Researcher: The site on this Planctomycetota protein, which contains an RNA polymerase sigma factor 70 region 4 type 2 domain, mixes greasy side chains with charges of both signs. How does a nanobody cover the former while accommodating the latter?

The target is: MTMTDDSGLVDEALRSAERGDVSPLEKLLDGYRPRLRRMVQVRLDHRMQGRVDASDVVQEAYLEASAKLDDYLHDRPMAPLAWLRLIAMRKLAGLYRYHLGTQGRDAHREISLDHAVAPEVTSDVLAAQLLGPLTSPSMAAQRAEHVIRLQQALERIDVVDREVLFLRHFEELTNQETAQVLGITKAAAWTRHVRALKHLRRILAEMPGGIEGFQP

The starting nanobody is: DVQLVESGGGLVQAGGSLRVSCAASGRTSFISAMGWFRQAPGKEREFVAAINDVYGITYYADSVKGRFTISRDSAKNTVYLQMNSLKPEDTAVYYCAATWVQSTDALASEGGYKYWGQGTQVTVSS

Modelled complex:
Amino acid sequence: MTMTDDSGLVDEALRSAERGDVSPLEKLLDGYRPRLRRMVQVRLDHRMQGRVDASDVVQEAYLEASAKLDDYLHDRPMAPLAWLRLIAMRKLAGLYRYHLGTQGRDAHREISLDHAVAPEVTSDVLAAQLLGPLTSPSMAAQRAEHVIRLQQALERIDVVDREVLFLRHFEELTNQETAQVLGITKAAAWTRHVRALKHLRRILAEMPGGIEGFQP
Amino acid sequence: DVQLVESGGGLVQAGGSLRVSCAASGRTSFISAMGWFRQAPGKEREFVAAINDVYGITYYADSVKGRFTISRDSAKNTVYLQMNSLKPEDTAVYYCAATWVQSTDALASEGGYKYWGQGTQVTVSS
Repeated sequence: MTMTDDSGLVDEALRSAERGDVSPLEKLLDGYRPRLRRMVQVRLDHRMQGRVDASDVVQEAYLEASAKLDDYLHDRPMAPLAWLRLIAMRKLAGLYRYHLGTQGRDAHREISLDHAVAPEVTSDVLAAQLLGPLTSPSMAAQRAEHVIRLQQALERIDVVDREVLFLRHFEELTNQETAQVLGITKAAAWTRHVRALKHLRRILAEMPGGIEGFQP
Repeated sequence: DVQLVESGGGLVQAGGSLRVSCAASGRTSFISAMGWFRQAPGKEREFVAAINDVYGITYYADSVKGRFTISRDSAKNTVYLQMNSLKPEDTAVYYCAATWVQSTDALASEGGYKYWGQGTQVTVSS
């Protein structure tokens, strides 16, 4: 059974851990494994093919999380999924430095914000996620065209809006987890998400053939 | 719960190079990014450079681009700032900072950082 990201389940697992029983929290964390693998996989570009497997990165992240669980429970600065995300992404960044650059020896490698977001997230992957399943089988040809149009629209919005859409819809973070990742209030994260969707819809409405009734 | 200790400051001639480092200790598993700020006498503290582990990116203030390089040794929880082509205006106390925020754009602002070191003096003589 895959654990869902229900705030009630997270709260109960954390309360059990406060009482000394970490087993529910560990089970909750293990349920995040398929989502973490997807987060890692989308960020493995062609340069890492044959060098790094997403499942190995996820396994390494779980080993660190297990070793650091007491530290996490002491401070709890973020939700458990956001914490696992941080560990996994940090290990992935270290692997990029190891395979494509030398740690601490050549510090001329600069990775701009655009490279960190745009190259790691193809707009077609996010577009497919935002469209969801088709409501009618007769619209299968329209889905392919809609993915292309949504991909084009996503490339027109700024990186801040694209980031929040990716967090909420591809990574499926809750609003609270998104706020923690972004370092903003829950209200600001909500407002950003709503605004990003409105901007995306406006761009789609301006495009020939837009996407009728788009509501992710 | 997180302590940051800078080292490597000192006196250097204009045109020279210096490498400062910052070691993080304590509950470091939450650190998503580390950065450097500096404060010259009589001036406000300003951003120098940051490295974000979540996105694998670096940021630099315009005044140091091409001369300074930030890097991180994850095994040692240490961040480095290699400063080349130093100028007298680079004279300042350099502060290390760290955060658990995973934002892509919060790292150029003091407000994005939760932990601060005590600073290390860098002096560039003419």

Modeller: The structures are computed, and any verdict on binding is a prediction from the modelled interface, not a measurement. Numbering is sequential along each chain, with no antibody scheme. Replacements are always in the binder, and each round is compared with the parent, the best design so far.

Researcher: What about Ser29 to Pro in CDR1 with Trp100 to Tyr in CDR3?

Modeller: Ser29 lies against target Lys68, with a backbone hydrogen bond to Arg90, while Trp100 covers target Pro77 and Met78. The pair ranks about level, so the parent stays. Both keep those contacts, and hydrogen bonds from Tyr100 to target Asp75 and binder Tyr55 to target Arg85 bring no net advantage.

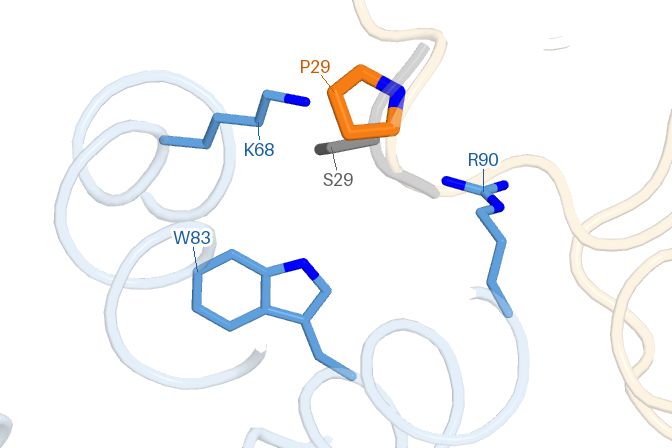
Ser29 to Pro near target Lys68, Trp83 and Arg90, with the old side chain gray, the new one orange and target residues blue. Here and below, any dashes link polar atoms that lie close in one sampled model; the description keeps to bonds found in a majority of the models.

Researcher: And Trp100 to Glu alone?

Modeller: That removes the ring over target Pro77 and Met78. The ranking is essentially unchanged, and the parent stands. Glu100 only grazes them, but binder Asp53 gains a salt bridge to target Arg97, perhaps compensating.

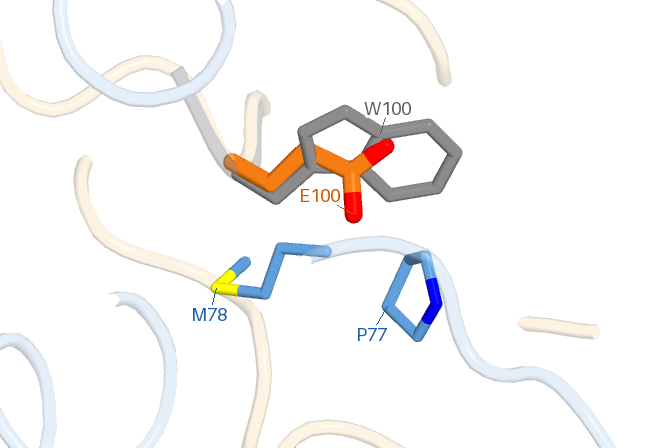
Trp100 to Glu beside target Pro77 and Met78.

Researcher: Suppose Thr99 to Ser accompanies Trp100 to Glu?

Modeller: Thr99, also in CDR3, has no steady target contact, unlike Trp100 on Pro77 and Met78. This is a predicted gain and becomes the parent. The Arg97 bridge appears again, binder Asp1 is no longer near the like charge of target Asp75, and Ser29 leaves target Lys68. Since Glu100 alone is neutral, Ser99 seems to matter, possibly through loop shape, as it makes no steady contact either.

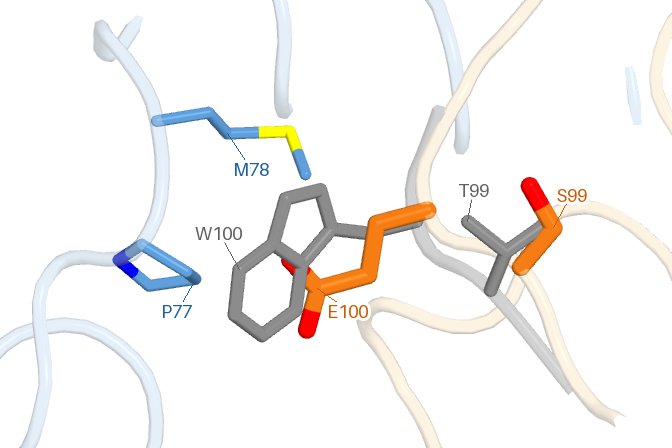
Trp100 to Glu and Thr99 to Ser, with target Pro77 and Met78.

Researcher: How do Phe30 to Ile and Ser32 to Tyr fare in CDR1?

Modeller: Phe30 nestles among target Tyr72, Pro77, Met78 and Trp83, and Ser32 brushes target Leu86. The calculation strongly disfavors the pair and finds no reliable placement. Losing one ring may leave a gap, and adding the other may crowd Leu86.

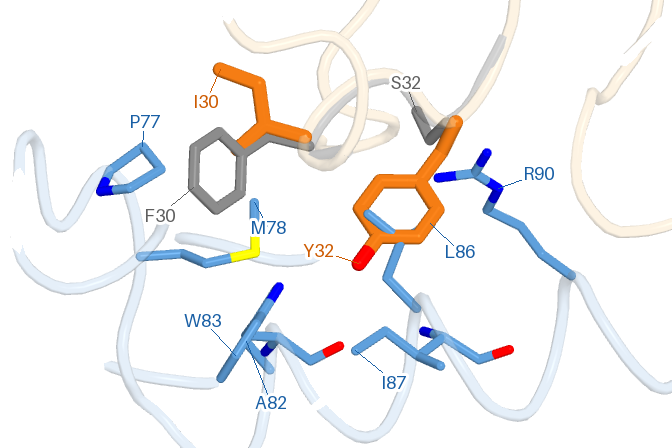
Phe30 to Ile and Ser32 to Tyr, overlaid on the parent's pose near target Trp83 and Leu86.

Researcher: What does Arg27 to Pro do?

Modeller: This CDR1 arginine hydrogen-bonds to target His74 and forms a salt bridge with Asp75. The variant ranks better and is carried forward. Pro27 rests on target Asp71, Ser29 gains a hydrogen bond to target Trp83, and Phe30 reaches target Asp75. Proline restricts the backbone, which may settle the loop enough to outweigh the lost bridge.

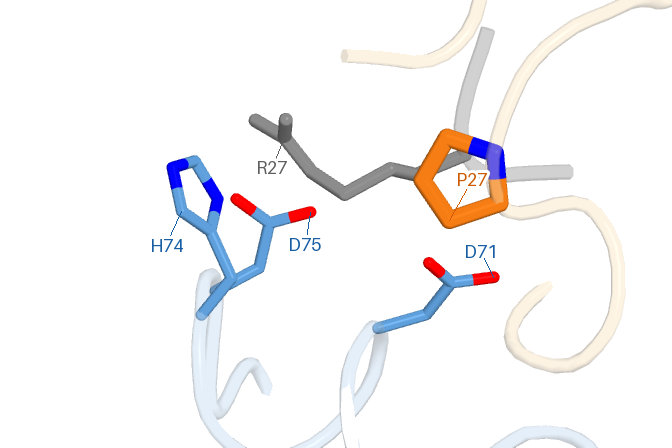
Arg27 to Pro beside target Asp71, His74 and Asp75.

Researcher: In CDR2, what about Val54 to Phe with Ile57 to Glu?

Modeller: Val54 touches target Met89, while Ile57 has no lasting partner. The result is a large predicted loss. Phe54 spreads over target Arg85, Leu86 and Met89, Glu57 finds no partner, and Asp53 gains a bridge to target Arg90. However, binder Ile31 loses its backbone hydrogen bond to Arg90, so the extra bulk may displace CDR1, though the new charge could also contribute.

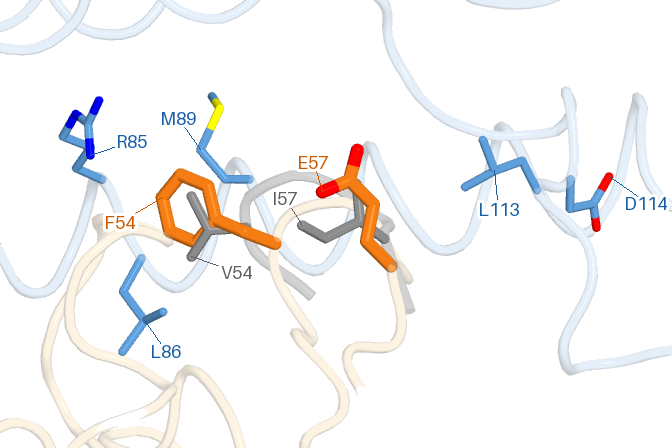
Val54 to Phe and Ile57 to Glu near target Arg85, Leu86, Met89 and Leu113.

Researcher: And Ile31 to Leu with Val101 to Gln?

Modeller: Ile31 in CDR1 bonds to target Arg90 through its backbone, and Val101 in CDR3 meets target Leu182 and Gly183. By the model, this variant is much less likely to bind. Both replacements retain those contacts, and only Pro27's contact with target Asp71 goes, which hardly explains so large a drop.

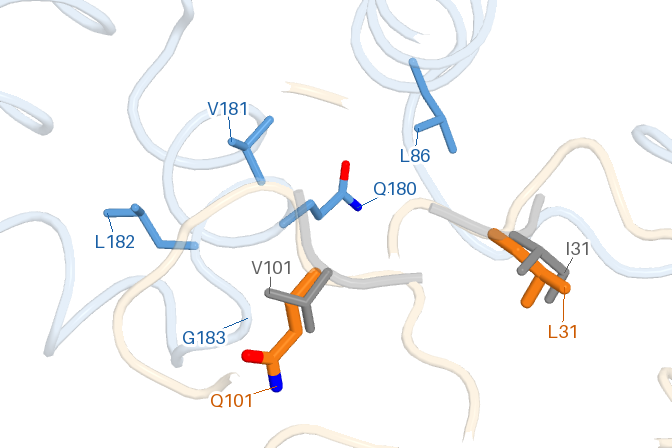
Val101 to Gln and Ile31 to Leu, with target Leu86, Leu182 and Gly183.

Researcher: What happens with Phe30 to Tyr and Tyr55 to Phe?

Modeller: Phe30 sits against target Tyr72, Asp75, Pro77 and Trp83, and Tyr55 in CDR2 hydrogen-bonds to target Glu163. The pair ranks far worse, with no dependable pose. One hydroxyl is added in largely greasy surroundings and another is removed from a polar partner, and either could be costly.

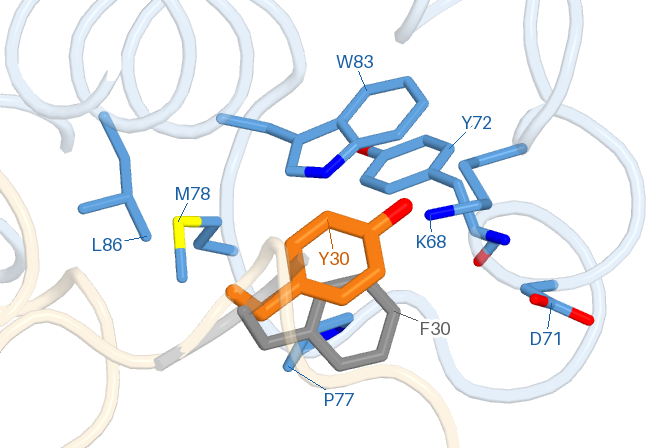
Phe30 to Tyr, overlaid on the parent's pose near target Tyr72, Pro77 and Trp83.

Researcher: How about Ser32 to Thr with Asp53 to Asn?

Modeller: Ser32 touches target Leu86, while Asp53 in CDR2 lies along target Arg90 and bridges to Arg97. The predicted loss is large, and the model cannot place the binder with confidence. Asparagine gives up the charge that complements those arginines, and threonine's extra methyl may crowd Leu86.

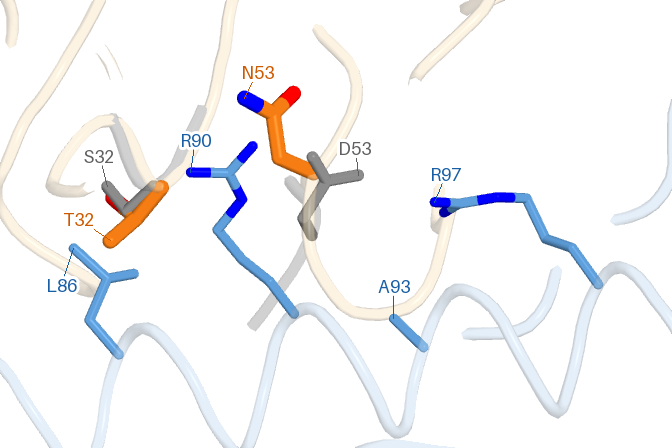
Asp53 to Asn and Ser32 to Thr, overlaid on the parent's pose near target Leu86, Arg90 and Arg97.

Researcher: And Tyr55 to Phe with Ile57 to Leu?

Modeller: Tyr55 has its hydrogen bond to target Glu163, and Ile57 has no regular contact. This is heavily disfavored by the calculation, leaving the pose uncertain. Both variants with Phe55 fall sharply, which suggests the hydroxyl matters, though it is never removed alone.

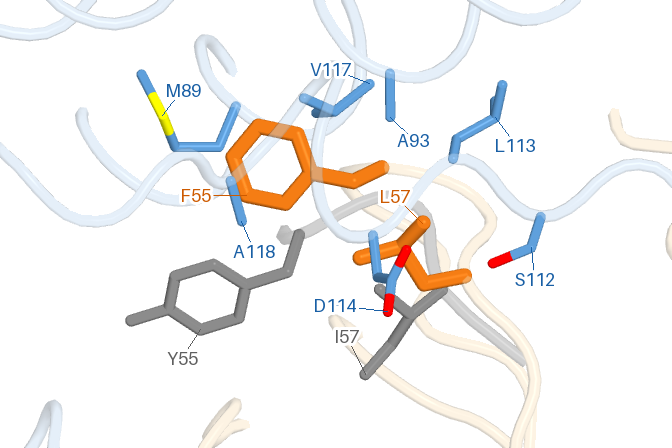
Tyr55 to Phe and Ile57 to Leu, overlaid on the parent's pose near target Met89, Leu113 and Val117.

Researcher: What about Ser32 to Ala with Asp53 to Glu?

Modeller: Again, Ser32 meets target Leu86, and Asp53 engages target Arg90 and Arg97. The model makes this pair more likely to bind, and it becomes the parent. The partners stay the same. Alanine plausibly suits leucine by being small and nonpolar, while glutamate keeps the charge with longer reach, but their contributions cannot be separated.

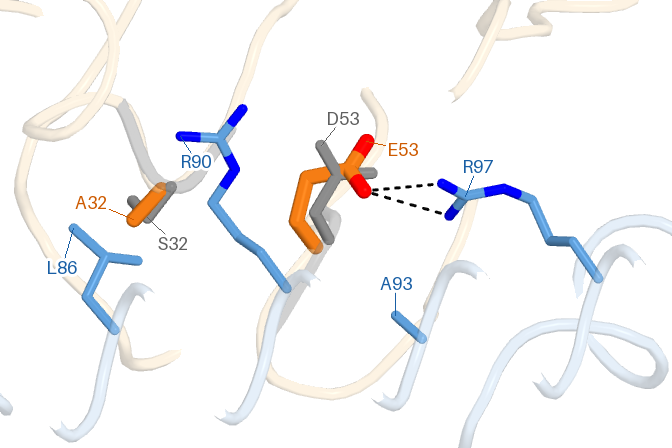
Asp53 to Glu and Ser32 to Ala beside target Leu86, Arg90 and Arg97.

Researcher: What if Glu100 goes back to Trp?

Modeller: Glu100 now lies on target Pro77 and Met78, near the like charge of Asp75. The reversal ranks worse and is dropped. Trp100 touches the same two residues without that repulsion, and Tyr55 gains a hydrogen bond to target Arg85, so contacts do not explain it. Given the earlier tie, the preference here probably depends on the surrounding sequence.

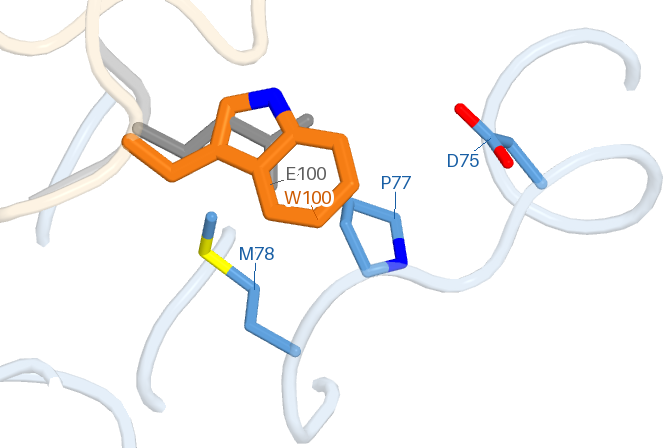
Glu100 to Trp near target Asp75, Pro77 and Met78.

Researcher: And Phe30 to Ile together with Glu100 to Trp?

Modeller: Phe30 contacts target Tyr72, Asp75, Pro77 and Trp83, and Glu100 contacts Pro77 and Met78. Together they give a predicted loss. Trp100 keeps both partners, but Ile30 reaches only Pro77. Ser29 regains target Lys68, and Glu53 loses its bridge to target Arg97. Isoleucine seems to fill the space poorly, although Trp100 alone already ranks worse.

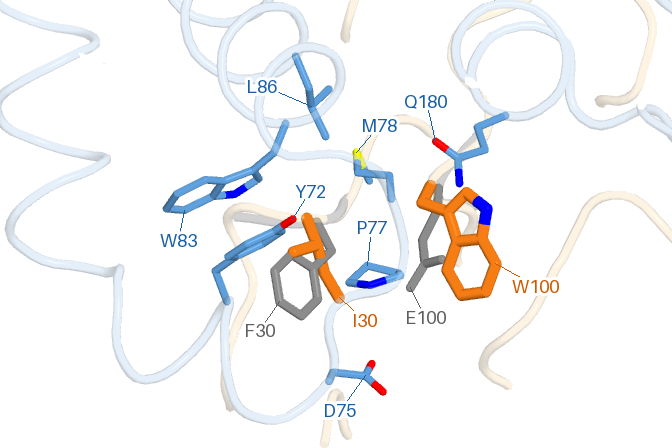
Phe30 to Ile and Glu100 to Trp near target Tyr72, Pro77, Met78 and Trp83.

Researcher: How do Thr28 to Asn and Phe30 to Leu compare?

Modeller: Thr28 in CDR1 makes a backbone hydrogen bond to target Arg90, and Phe30 occupies its patch by target Tyr72 and Trp83. The calculation strongly disfavors them, and no trustworthy pose emerges. Leucine may be a poor substitute for a flat ring, or asparagine may alter the loop.

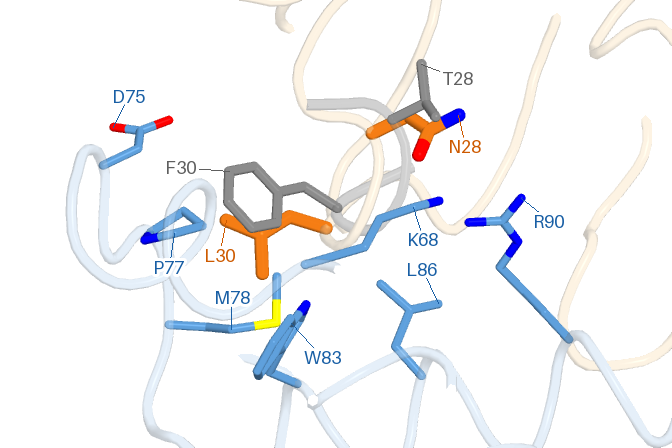
Phe30 to Leu and Thr28 to Asn, overlaid on the parent's pose near target Pro77, Trp83 and Arg90.

Researcher: And Phe30 to Leu with Gln102 to Arg?

Modeller: Phe30 has the same partners. Gln102 in CDR3 hydrogen-bonds to target Arg85 and the Ala82 backbone, touches Leu86, and pairs backbone to backbone with Val181. This ranks far worse, without a credible placement. Arginine would bring a positive charge beside Arg85, but Leu30 could equally be responsible.

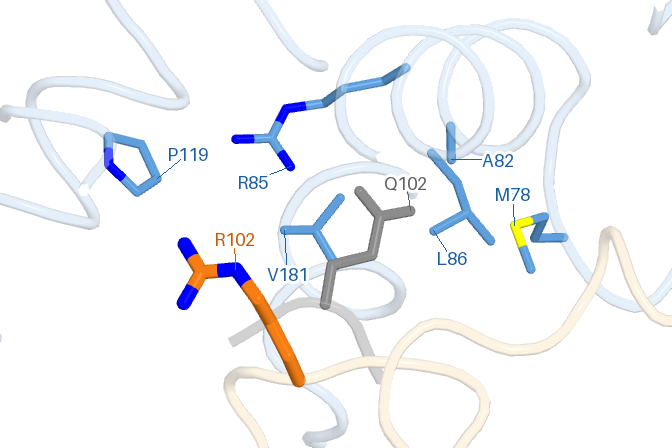
Gln102 to Arg, overlaid on the parent's pose near target Ala82, Arg85, Leu86 and Val181.

Researcher: Which design comes out best overall?

Modeller: The one carrying Arg27 to Pro, Ser32 to Ala, Asp53 to Glu, Thr99 to Ser and Trp100 to Glu. It ranks far better than the start, with a confident predicted interface.

Its sequence is: DVQLVESGGGLVQAGGSLRVSCAASGPTSFIAAMGWFRQAPGKEREFVAAINEVYGITYYADSVKGRFTISRDSAKNTVYLQMNSLKPEDTAVYYCAASEVQSTDALASEGGYKYWGQGTQVTVSS

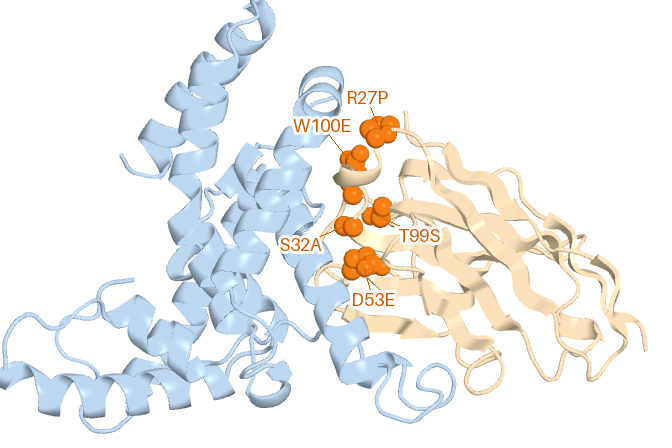
The final complex, with the target pale blue, the binder pale orange and side chains that differ from the start as orange spheres.

Researcher: So what does this target want from a binder?

Modeller: The predictions favor Phe30 against target Tyr72, Pro77 and Trp83, a small residue at 32 against target Leu86, and an acid at 53 facing target Arg90 and Arg97. They favor Pro27 in CDR1 and Ser99 with Glu100 in CDR3. Every parent retains Val54 on target Met89, Gln102 bonding to target Ala82 and Arg85, and the backbone pairing of Gln102 and Ser103 with target Val181.

They argue against replacing Phe30, enlarging 32 or 54, neutralizing 53, removing the Tyr55 hydroxyl or putting a positive charge at 102, though each warning comes from paired replacements. Here, extra contacts alone do not reliably improve predicted binding.